# Side-chain replacements in a minibinder against an archaeal AsnC family transcriptional regulator

The surface covered by the binder combines an exposed β-strand with a neighboring helix and nearby loops. It belongs to an AsnC family transcriptional regulator from Archaea, and it offers free backbone groups, hydrophobic patches and charged side chains to a 64-residue minibinder. All structures and outcomes described here are computational predictions, untested by experiment.

Target sequence: MDELDRKILKSLIEDGRASYREISKRVGAPPATVHARVKKLMSLGVIKGFAPVIDPVKLGLELTALILVRASGPYLVEVEKDIAEYENVCAVYDITGEYDIAVVARFRGREELNRFVKRLLAHRHVERTFTSIVLNVVKEDFTPRP

Starting binder sequence: MKYIVRLSDDAYVLFDPDDLFVELIFKDGSTKRLSPEQTKDGEVYAIFRYNGELIRVLIKKEEQ

Predicted starting complex, target first:
């Protein structure tokens, strides 16, 4: 990935709806070159896709939780895959430390969170959870900067 | 149903399962919210820093 690729990525991060002509003006390269570079970045998987950035609170998902899960070692991958299938779950990380899995999930309220934790603990290979309720979101931006 | 564990003359821990957090409550009325650790057997622990050490206190025992 060269400097032109980085400039194109930066432009798209600032405005994901920018046309190739608009990007061309910003980075100083012909539109055809921009088009080819975006196509290359997509084929390489550097650009995974385009999606709106949505405020979960505006959708009624007012509660975010960070949940650590300890699972039976031989079944860790199975548990991770099962957790990843829940619609409420935004992220599942295989982590180091006393717990095996870190989960970011969103809920309409405490009742829904309670049901989710109980469902996790009902999974035959889940041993325990450690649940932190997010009191305030100070910053949340998963977009890496080139 | 609320669960209460006295830590000392000056402090106790309160867990309300409906709230999904643990409160550390001091004699002067100040409080701190703690995250619960919950086990498959229905146990609940509070984990908090006291005198520079991370301690773990059983609040709700195994369900029978």
């Amino acid at each position: 990935m060269d400097e032109l690729d980085r400039k194109i990525l930066k432009s798209l991060i600032e405005d994901g709806r920018a046309s190739y002509r608009e990007i061309s003006k910003r980075v100083g390269a012909p539109p055809a070159t921009v088009h080819a570079r975006v196509k290359k970045l997509m084929s390489l998987g550097v650009i995974k896709g385009f999606a709106p950035v949505i405020d979960p609170v505006k959708l009624g998902l007012e509660l975010t939780a960070l949940i650590l899960v300890r699972a039976s070692g031989p079944y860790l991958v199975e548990v991770e895959k099962d957790i990843a299938e829940y619609e409420n779950v935004c992220a599942v990380y295989d982590i180091t430390g006393e717990y095996d899995i870190a989960v970011v999930a969103r809920f309409r309220g405490r009742e829904e969170l309670n049901r989710f934790v109980k469902r996790l603990l009902a999974h035959r290979h889940v041993e325990r959870t450690f649940t932190s309720i997010v009191l305030n979101v100070v910053k949340e931006d998963f977009t890496p900067r080139p | 149903m609320k669960y209460i564990v006295r830590l000392s003359d000056d402090a106790y821990v309160l867990f309300d399962p409906d709230d999904l957090f643990v409160e550390l409550i001091f004699k002067d009325g100040s409080t701190k919210r703690l995250s619960p650790e919950q086990t498959k057997d229905g146990e609940v622990y509070a984990i908090f820093r006291y005198n520079g050490e991370l301690i773990r206190v059983l609040i709700k025992k195994e369900e029978q």

In the starting design, binder residues Pro36, Gln38 and Lys40, on and just beyond the fifth strand, pair backbone to backbone with target Thr131, Thr129 and Glu127. Binder Glu37 forms a salt bridge with target Arg128, while binder Asp19 and Leu20 meet the target helix. Each variant is built on the running best, initially this design, and compared with it.

## 1. Q38R and T39V

The calculation disfavors Q38R with T39V, both on the fifth strand. In the running best, binder Gln38 pairs with the backbone of target Thr129, and binder Thr39 rests against target Arg128. The variant cannot be placed reliably on the target. Added positive charge near an already basic surface may contribute, although the lost threonine hydroxyl cannot be excluded.

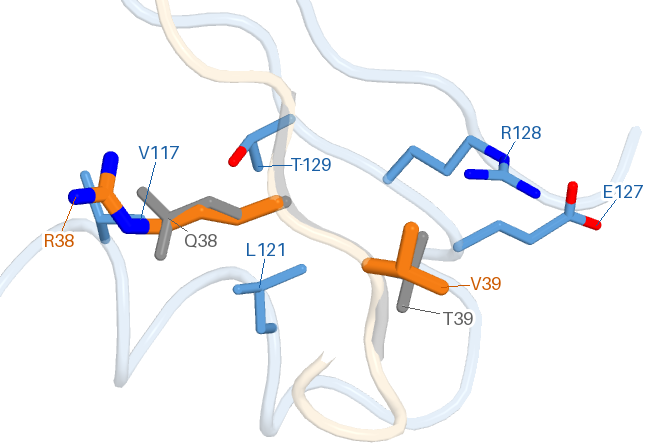
Q38R and T39V near target Glu127, Arg128 and Thr129, with old side chains in gray, new ones in orange and target residues in blue. In every panel, a dashed line is a polar contact in that particular model; the discussion ignores those that don't recur across predictions.

## 2. P17V and Q38N

P17V combined with Q38N is strongly disfavored. Binder Pro17, in a loop, only grazes target Asn114, whereas binder Gln38 belongs to the strand pairing. Valine removes the proline's backbone restraint, and asparagine shortens the amide side chain by a methylene group. No dependable complex is predicted, so contacts cannot show which change matters.

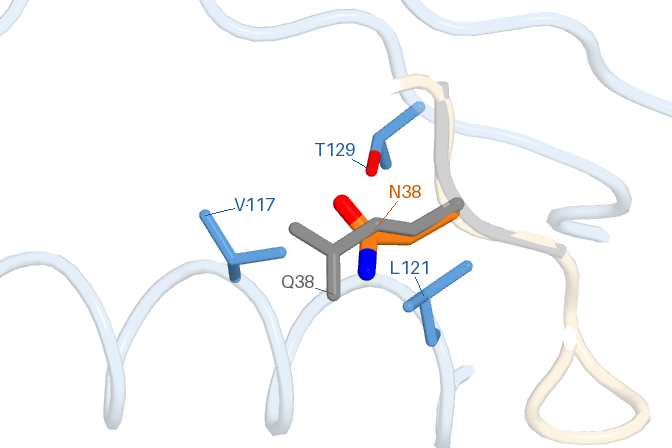
Q38N beside target Val117, Leu121 and Thr129.

## 3. D19A and S35P

The variant carrying D19A and S35P is disfavored. In the binder loop, Ala19 gives up the salt bridge to target Arg110 and merely brushes that residue and Ile133. On the fifth strand, Pro35 lies against target Phe130 and Ser132 but lacks the serine's hydrogen bonds to Ser132 and the Thr131 backbone. Binder Leu20 also loses target Asn114. Together, these losses plausibly account for the result.

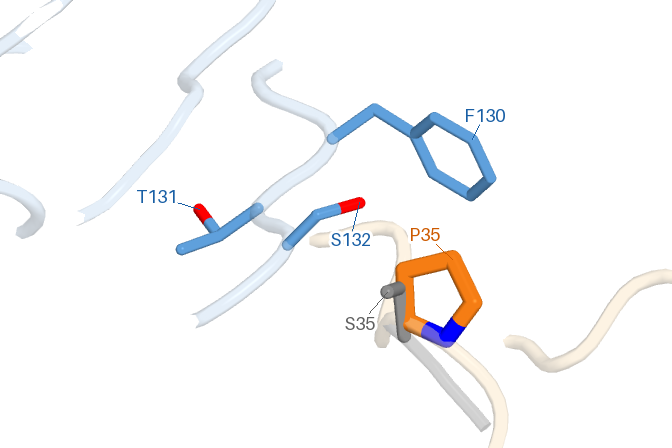
S35P beside target Phe130, Thr131 and Ser132.

## 4. S35R and R56H

Pairing S35R with R56H is heavily disfavored. Histidine on the binder's seventh strand should ease the like-charge proximity of Arg56 to target Arg128, yet the variant has no reliable binding geometry. A long arginine may fit poorly where the small binder Ser35 hydrogen-bonds to the target strand, although the two effects are not separated.

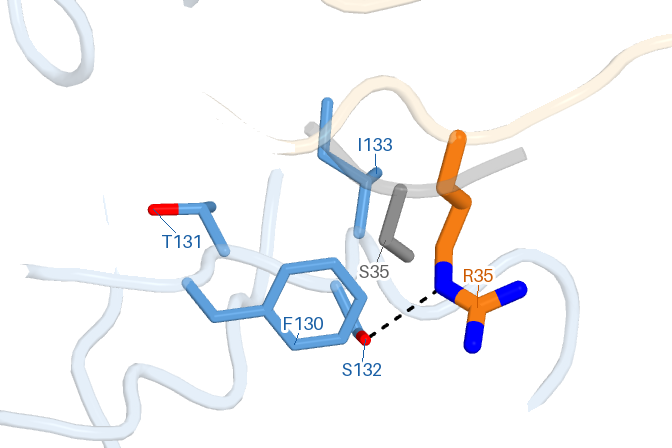
S35R with the target segment from Phe130 to Ile133.

## 5. L20A and S35D

The calculation also weighs strongly against L20A with S35D. Alanine trims binder Leu20, a third-strand residue that meets target Leu113 and Asn114. Aspartate replaces the serine's hydrogen-bond donor with a charge next to target Phe130, which may be costly. The resulting complex is too uncertain to confirm this, and the starting design remains the running best.

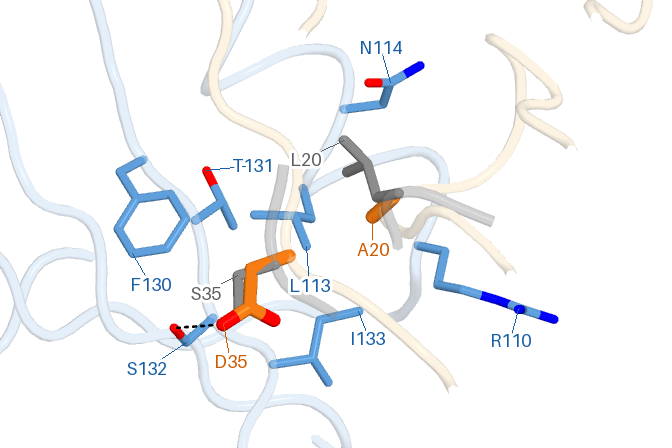
S35D and L20A with target Leu113, Asn114, Phe130 and Ser132.

## 6. L20G and P36F

L20G together with P36F is favored, and both are carried forward. Binder Phe36 keeps the backbone bond to target Thr131 and now also packs against it. Binder Gly20 hardly reaches the helix, but neighboring Phe21 gains target Leu63 and Leu113, and binder Asp19 packs against target Arg110. The added nonpolar contact appears to outweigh the losses, which include the bond from binder Ser35 to target Thr131 and the packing of binder Glu37 on target Arg128. Neither replacement can be credited alone.

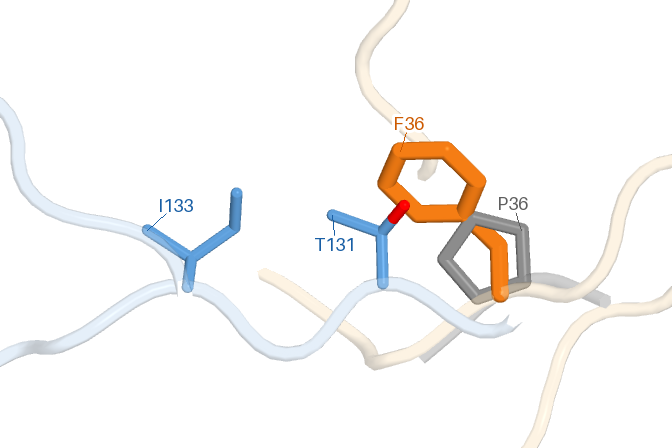
P36F beside target Thr131 and Ile133.

## 7. D19T and Q38N

With D19T and Q38N, the design is strongly disfavored. Binder Thr19 still touches target Arg110 but cannot form a salt bridge. Binder Asn38 retains the glutamine's contacts with target Leu121 and Thr129 and adds Val117, while binder Glu37 regains its packing against target Arg128. The lost charge pair is the visible cost, but the contacts do not explain so large a decline.

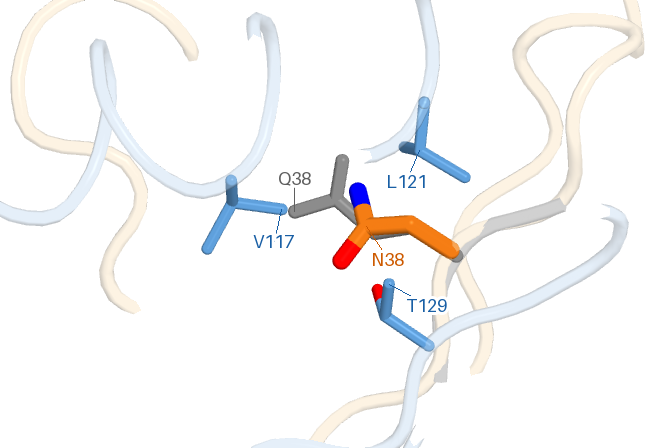
Q38N with target Val117, Leu121 and Thr129.

## 8. Q38N and I47V

Q38N with I47V is disfavored by a wide margin. Binder Ile47, on the sixth strand, lies against target Phe130, and binder Gln38 against target Leu121. Each replacement removes a carbon, and no trustworthy arrangement of the chains emerges. Valine may cover the aromatic ring less well, but it is not tested alone.

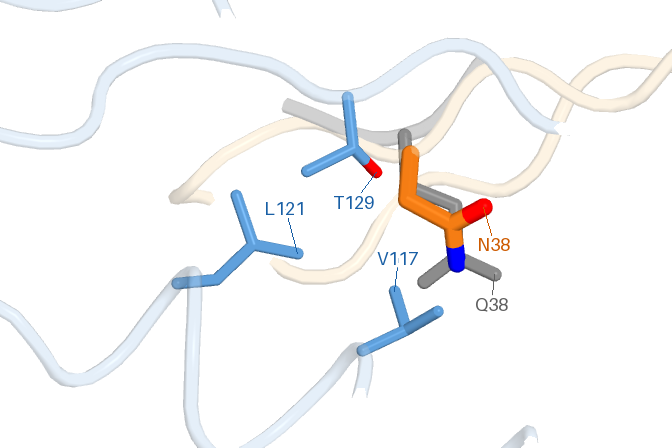
The Q38N replacement near target Val117, Leu121 and Thr129.

## 9. D19T and Y45F

The calculation disfavors D19T with Y45F. Binder Thr19 again keeps contact with target Arg110 without the charge pairing. On the sixth strand, binder residue 45 only skims target Arg128, with or without its hydroxyl. In this background, the missing salt bridge seems to go uncompensated.

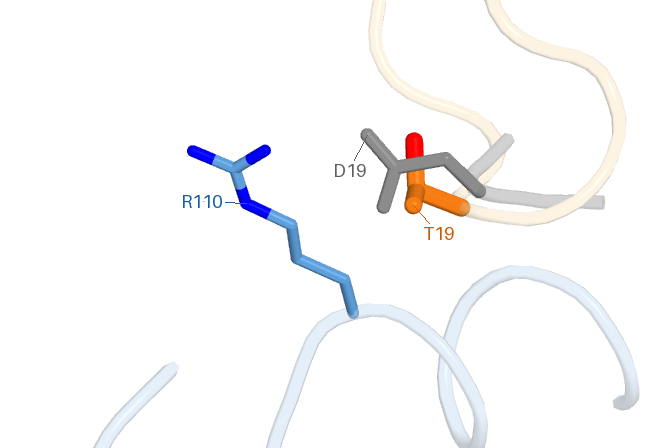
D19T next to target Arg110.

## 10. E23Q and E37Y

Introducing E23Q and E37Y is strongly disfavored. Binder Glu23, on the third strand, forms a salt bridge with target Arg110. Binder Glu37, although near the like-charged target Glu98, pairs with Arg128, hydrogen-bonds to Tyr99 and touches Phe130. With both carboxylates gone, the binder has no well-defined placement, suggesting that at least one acidic partner for these arginines matters.

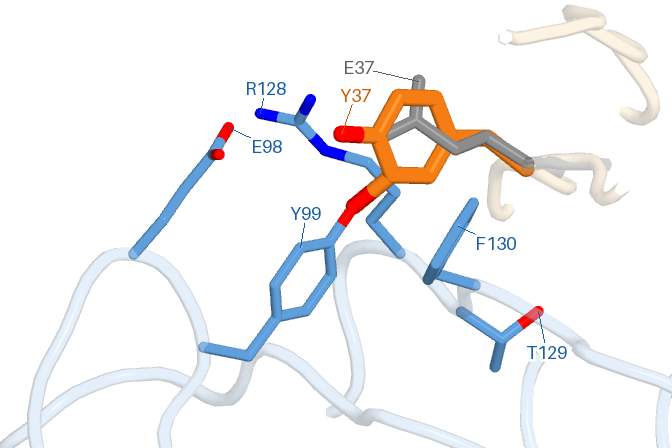
E37Y among target Glu98, Tyr99, Arg128 and Phe130.

## 11. P17A and F21Y

P17A with F21Y is disfavored. Binder Ala17 preserves the backbone hydrogen bond that Pro17 now makes to target Asn114. Binder Phe21 contacts target Leu63, Arg110, Leu113 and Ile133, whereas tyrosine retains only Arg110. The hydroxyl probably suits this largely nonpolar patch poorly, though a more flexible loop could also contribute.

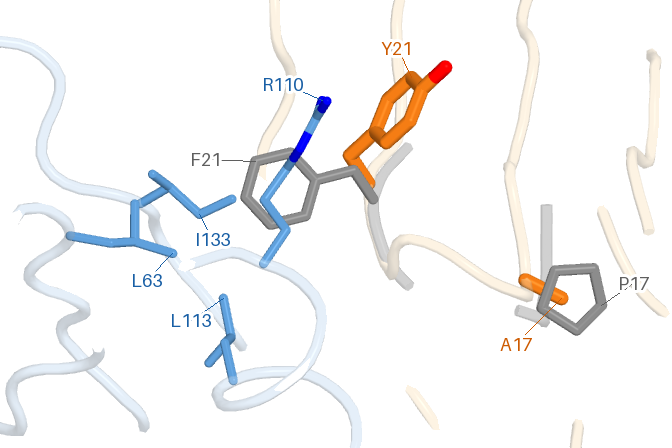
F21Y and P17A with target Leu63, Arg110, Leu113 and Ile133.

## 12. D19T and R33P

The calculation favors D19T with R33P, which becomes the running best. On the binder's fourth strand, Arg33 sits near the similarly positive target Arg110; proline removes that charge and settles against target Leu135. Binder Thr19 loses the salt bridge and only brushes target Arg110 and Asn114. Since earlier pairs containing D19T are disfavored, relieved repulsion and new packing may be offsetting that loss, though neither replacement is isolated.

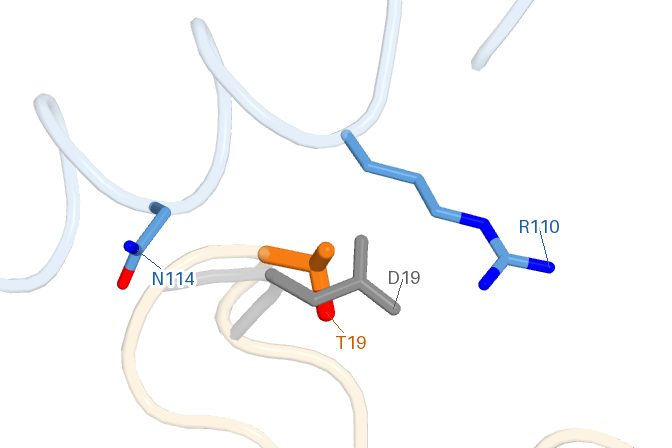
D19T near target Arg110 and Asn114.

## 13. L34F and K40Y

L34F and K40Y, both in binder loops, are strongly disfavored together. Binder Leu34 makes only glancing contact with target Thr131 and Ile133. Binder Lys40 pairs with and lies against target Glu127, and hydrogen-bonds to the backbones of Leu121 and His123. Tyrosine is unlikely to reproduce these bonds at the helix end, and phenylalanine may crowd its surroundings, but the variant yields no credible complex to inspect.

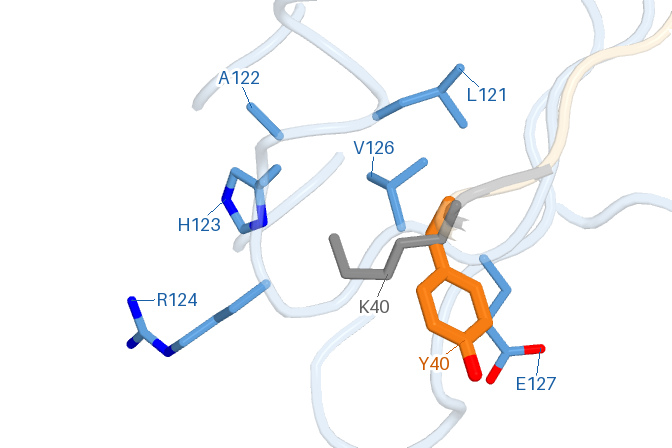
K40Y near target Leu121, His123 and Glu127.

## 14. L34V and Y45F

L34V with Y45F is favored, and both replacements are retained. Binder Val34 has no persistent target contact, and binder Phe45 skims target Arg128 just as tyrosine does. The contacts do not explain the gain, which might arise within the binder's own fold.

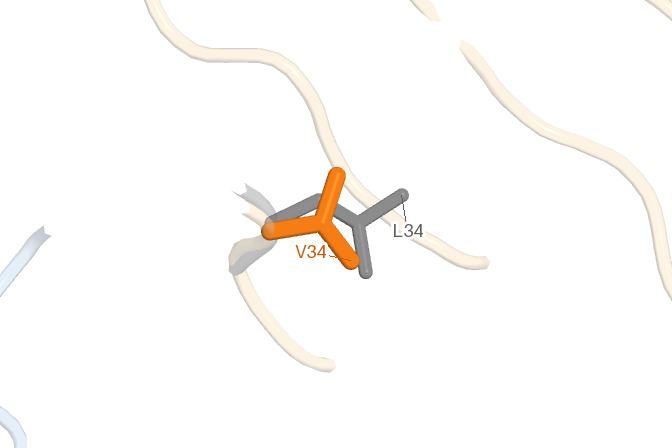
L34V, with no target residue near enough to be drawn.

## 15. T31V and Q38N

The calculation favors T31V with Q38N, making this variant the running best. Binder residue 31, on the fourth strand, has no lasting target contact before or after. Binder Asn38 keeps target Leu121 and Thr129 and adds Val117. Elsewhere, binder Thr19 and Phe36 gain packing against target Arg110 and Ile133, respectively. A closer overall fit may be responsible, but Q38N also appears in three strongly disfavored variants, so any benefit seems to depend on the surrounding sequence.

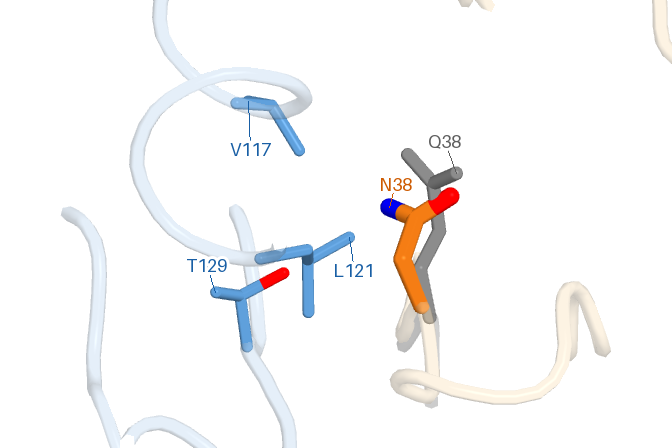
Q38N alongside target Val117, Leu121 and Thr129.

## 16. N38D and F45S

N38D with F45S is disfavored. Binder Asp38 holds target Thr129 and Leu121 but loses Val117, and binder Ser45 no longer reaches the target steadily. Binder Asp18, Thr19 and Phe36 lose contacts with target Asn114, Arg110 and Ile133, respectively, although binder Glu37 gains packing against target Arg128. A charge beside nonpolar helix residues, the missing aromatic ring, or both may loosen the interface.

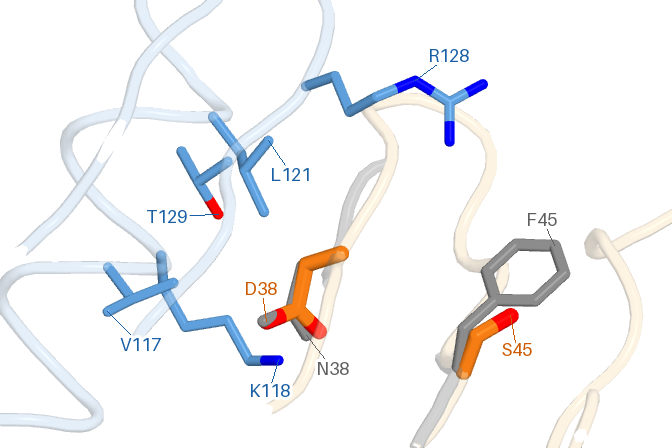
N38D and F45S with target Val117, Leu121, Arg128 and Thr129.

## 17. P17V and F21H

The calculation goes against P17V with F21H. Binder Val17 maintains the backbone bond to target Asn114. Binder His21 hydrogen-bonds to target Arg110 but leaves Leu63, Leu113 and Ile133. Arg110 in turn loses its salt bridge with binder Glu23 and its packing with Thr19, and binder Asp18 loses its bond to target Asn114. As with tyrosine, a more polar ring appears to be a poor substitute for phenylalanine.

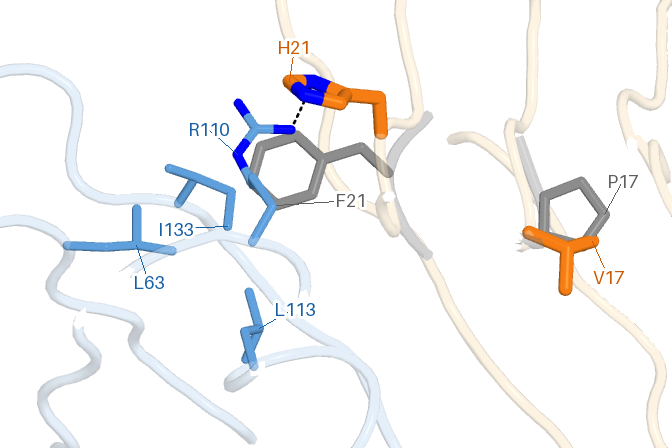
F21H and P17V with target Leu63, Arg110, Leu113 and Ile133.

## 18. F36Y and E37D

F36Y with E37D is disfavored. Binder Tyr36 keeps target Thr131 but loses Ile133. Binder Asp37 preserves the interactions with target Tyr99, Arg128 and Phe130, adds packing on Arg128 and no longer sits close to Glu98, while binder Asn38 loses target Val117. Because the salt bridge survives, reduced nonpolar contact is the likelier cause.

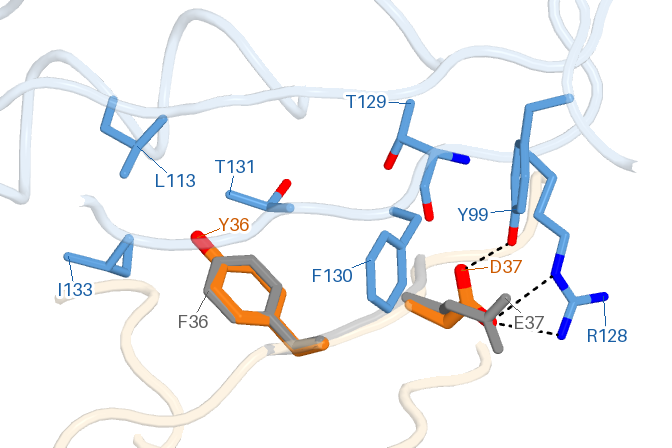
E37D and F36Y with target Tyr99, Arg128, Phe130, Thr131 and Ile133.

## The resulting design and the target's preferences

The best design overall is variant 15, which the calculation strongly favors over the start and whose interface is predicted with confidence. It carries D19T, L20G, T31V, R33P, L34V, P36F, Q38N and Y45F.

Final binder sequence: MKYIVRLSDDAYVLFDPDTGFVELIFKDGSVKPVSFENTKDGEVFAIFRYNGELIRVLIKKEEQ

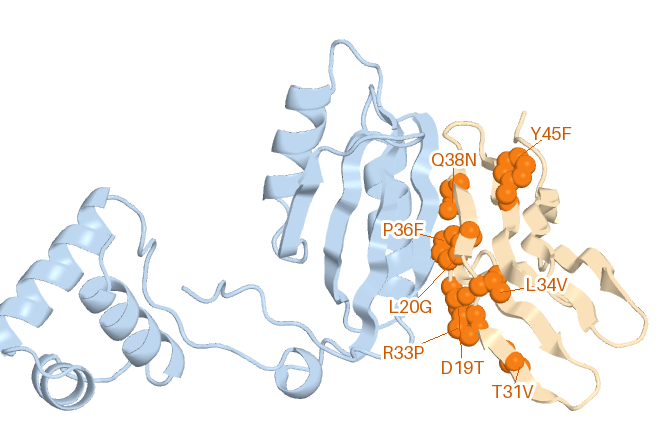
The whole final complex, with the target in pale blue, the binder in pale orange and side chains that differ from the start as orange spheres.

The predictions favor a binder whose positions 36, 38 and 40 pair with the backbone of target Thr131, Thr129 and Glu127. Along this binder segment, they prefer a small hydrogen-bonding serine at 35, phenylalanine at 36, an acid at 37 facing target Tyr99 and Arg128, a neutral amide at 38, and lysine at 40 to reach the helix end. Around it, binder Phe21 covers target Leu63, Leu113 and Ile133, and binder Ile47 covers target Phe130. Near target Arg110, the favored arrangement keeps binder Glu23 and has an uncharged proline at 33, a setting in which the acid at 19 can be spared.

Because replacements come in pairs, these individual preferences are inferences. Within that limit, the predictions argue against more polar rings at binder positions 21 and 36, proline or charge at 35, charge at 38, tyrosine at 40, and removing the acids at 23 and 37 together.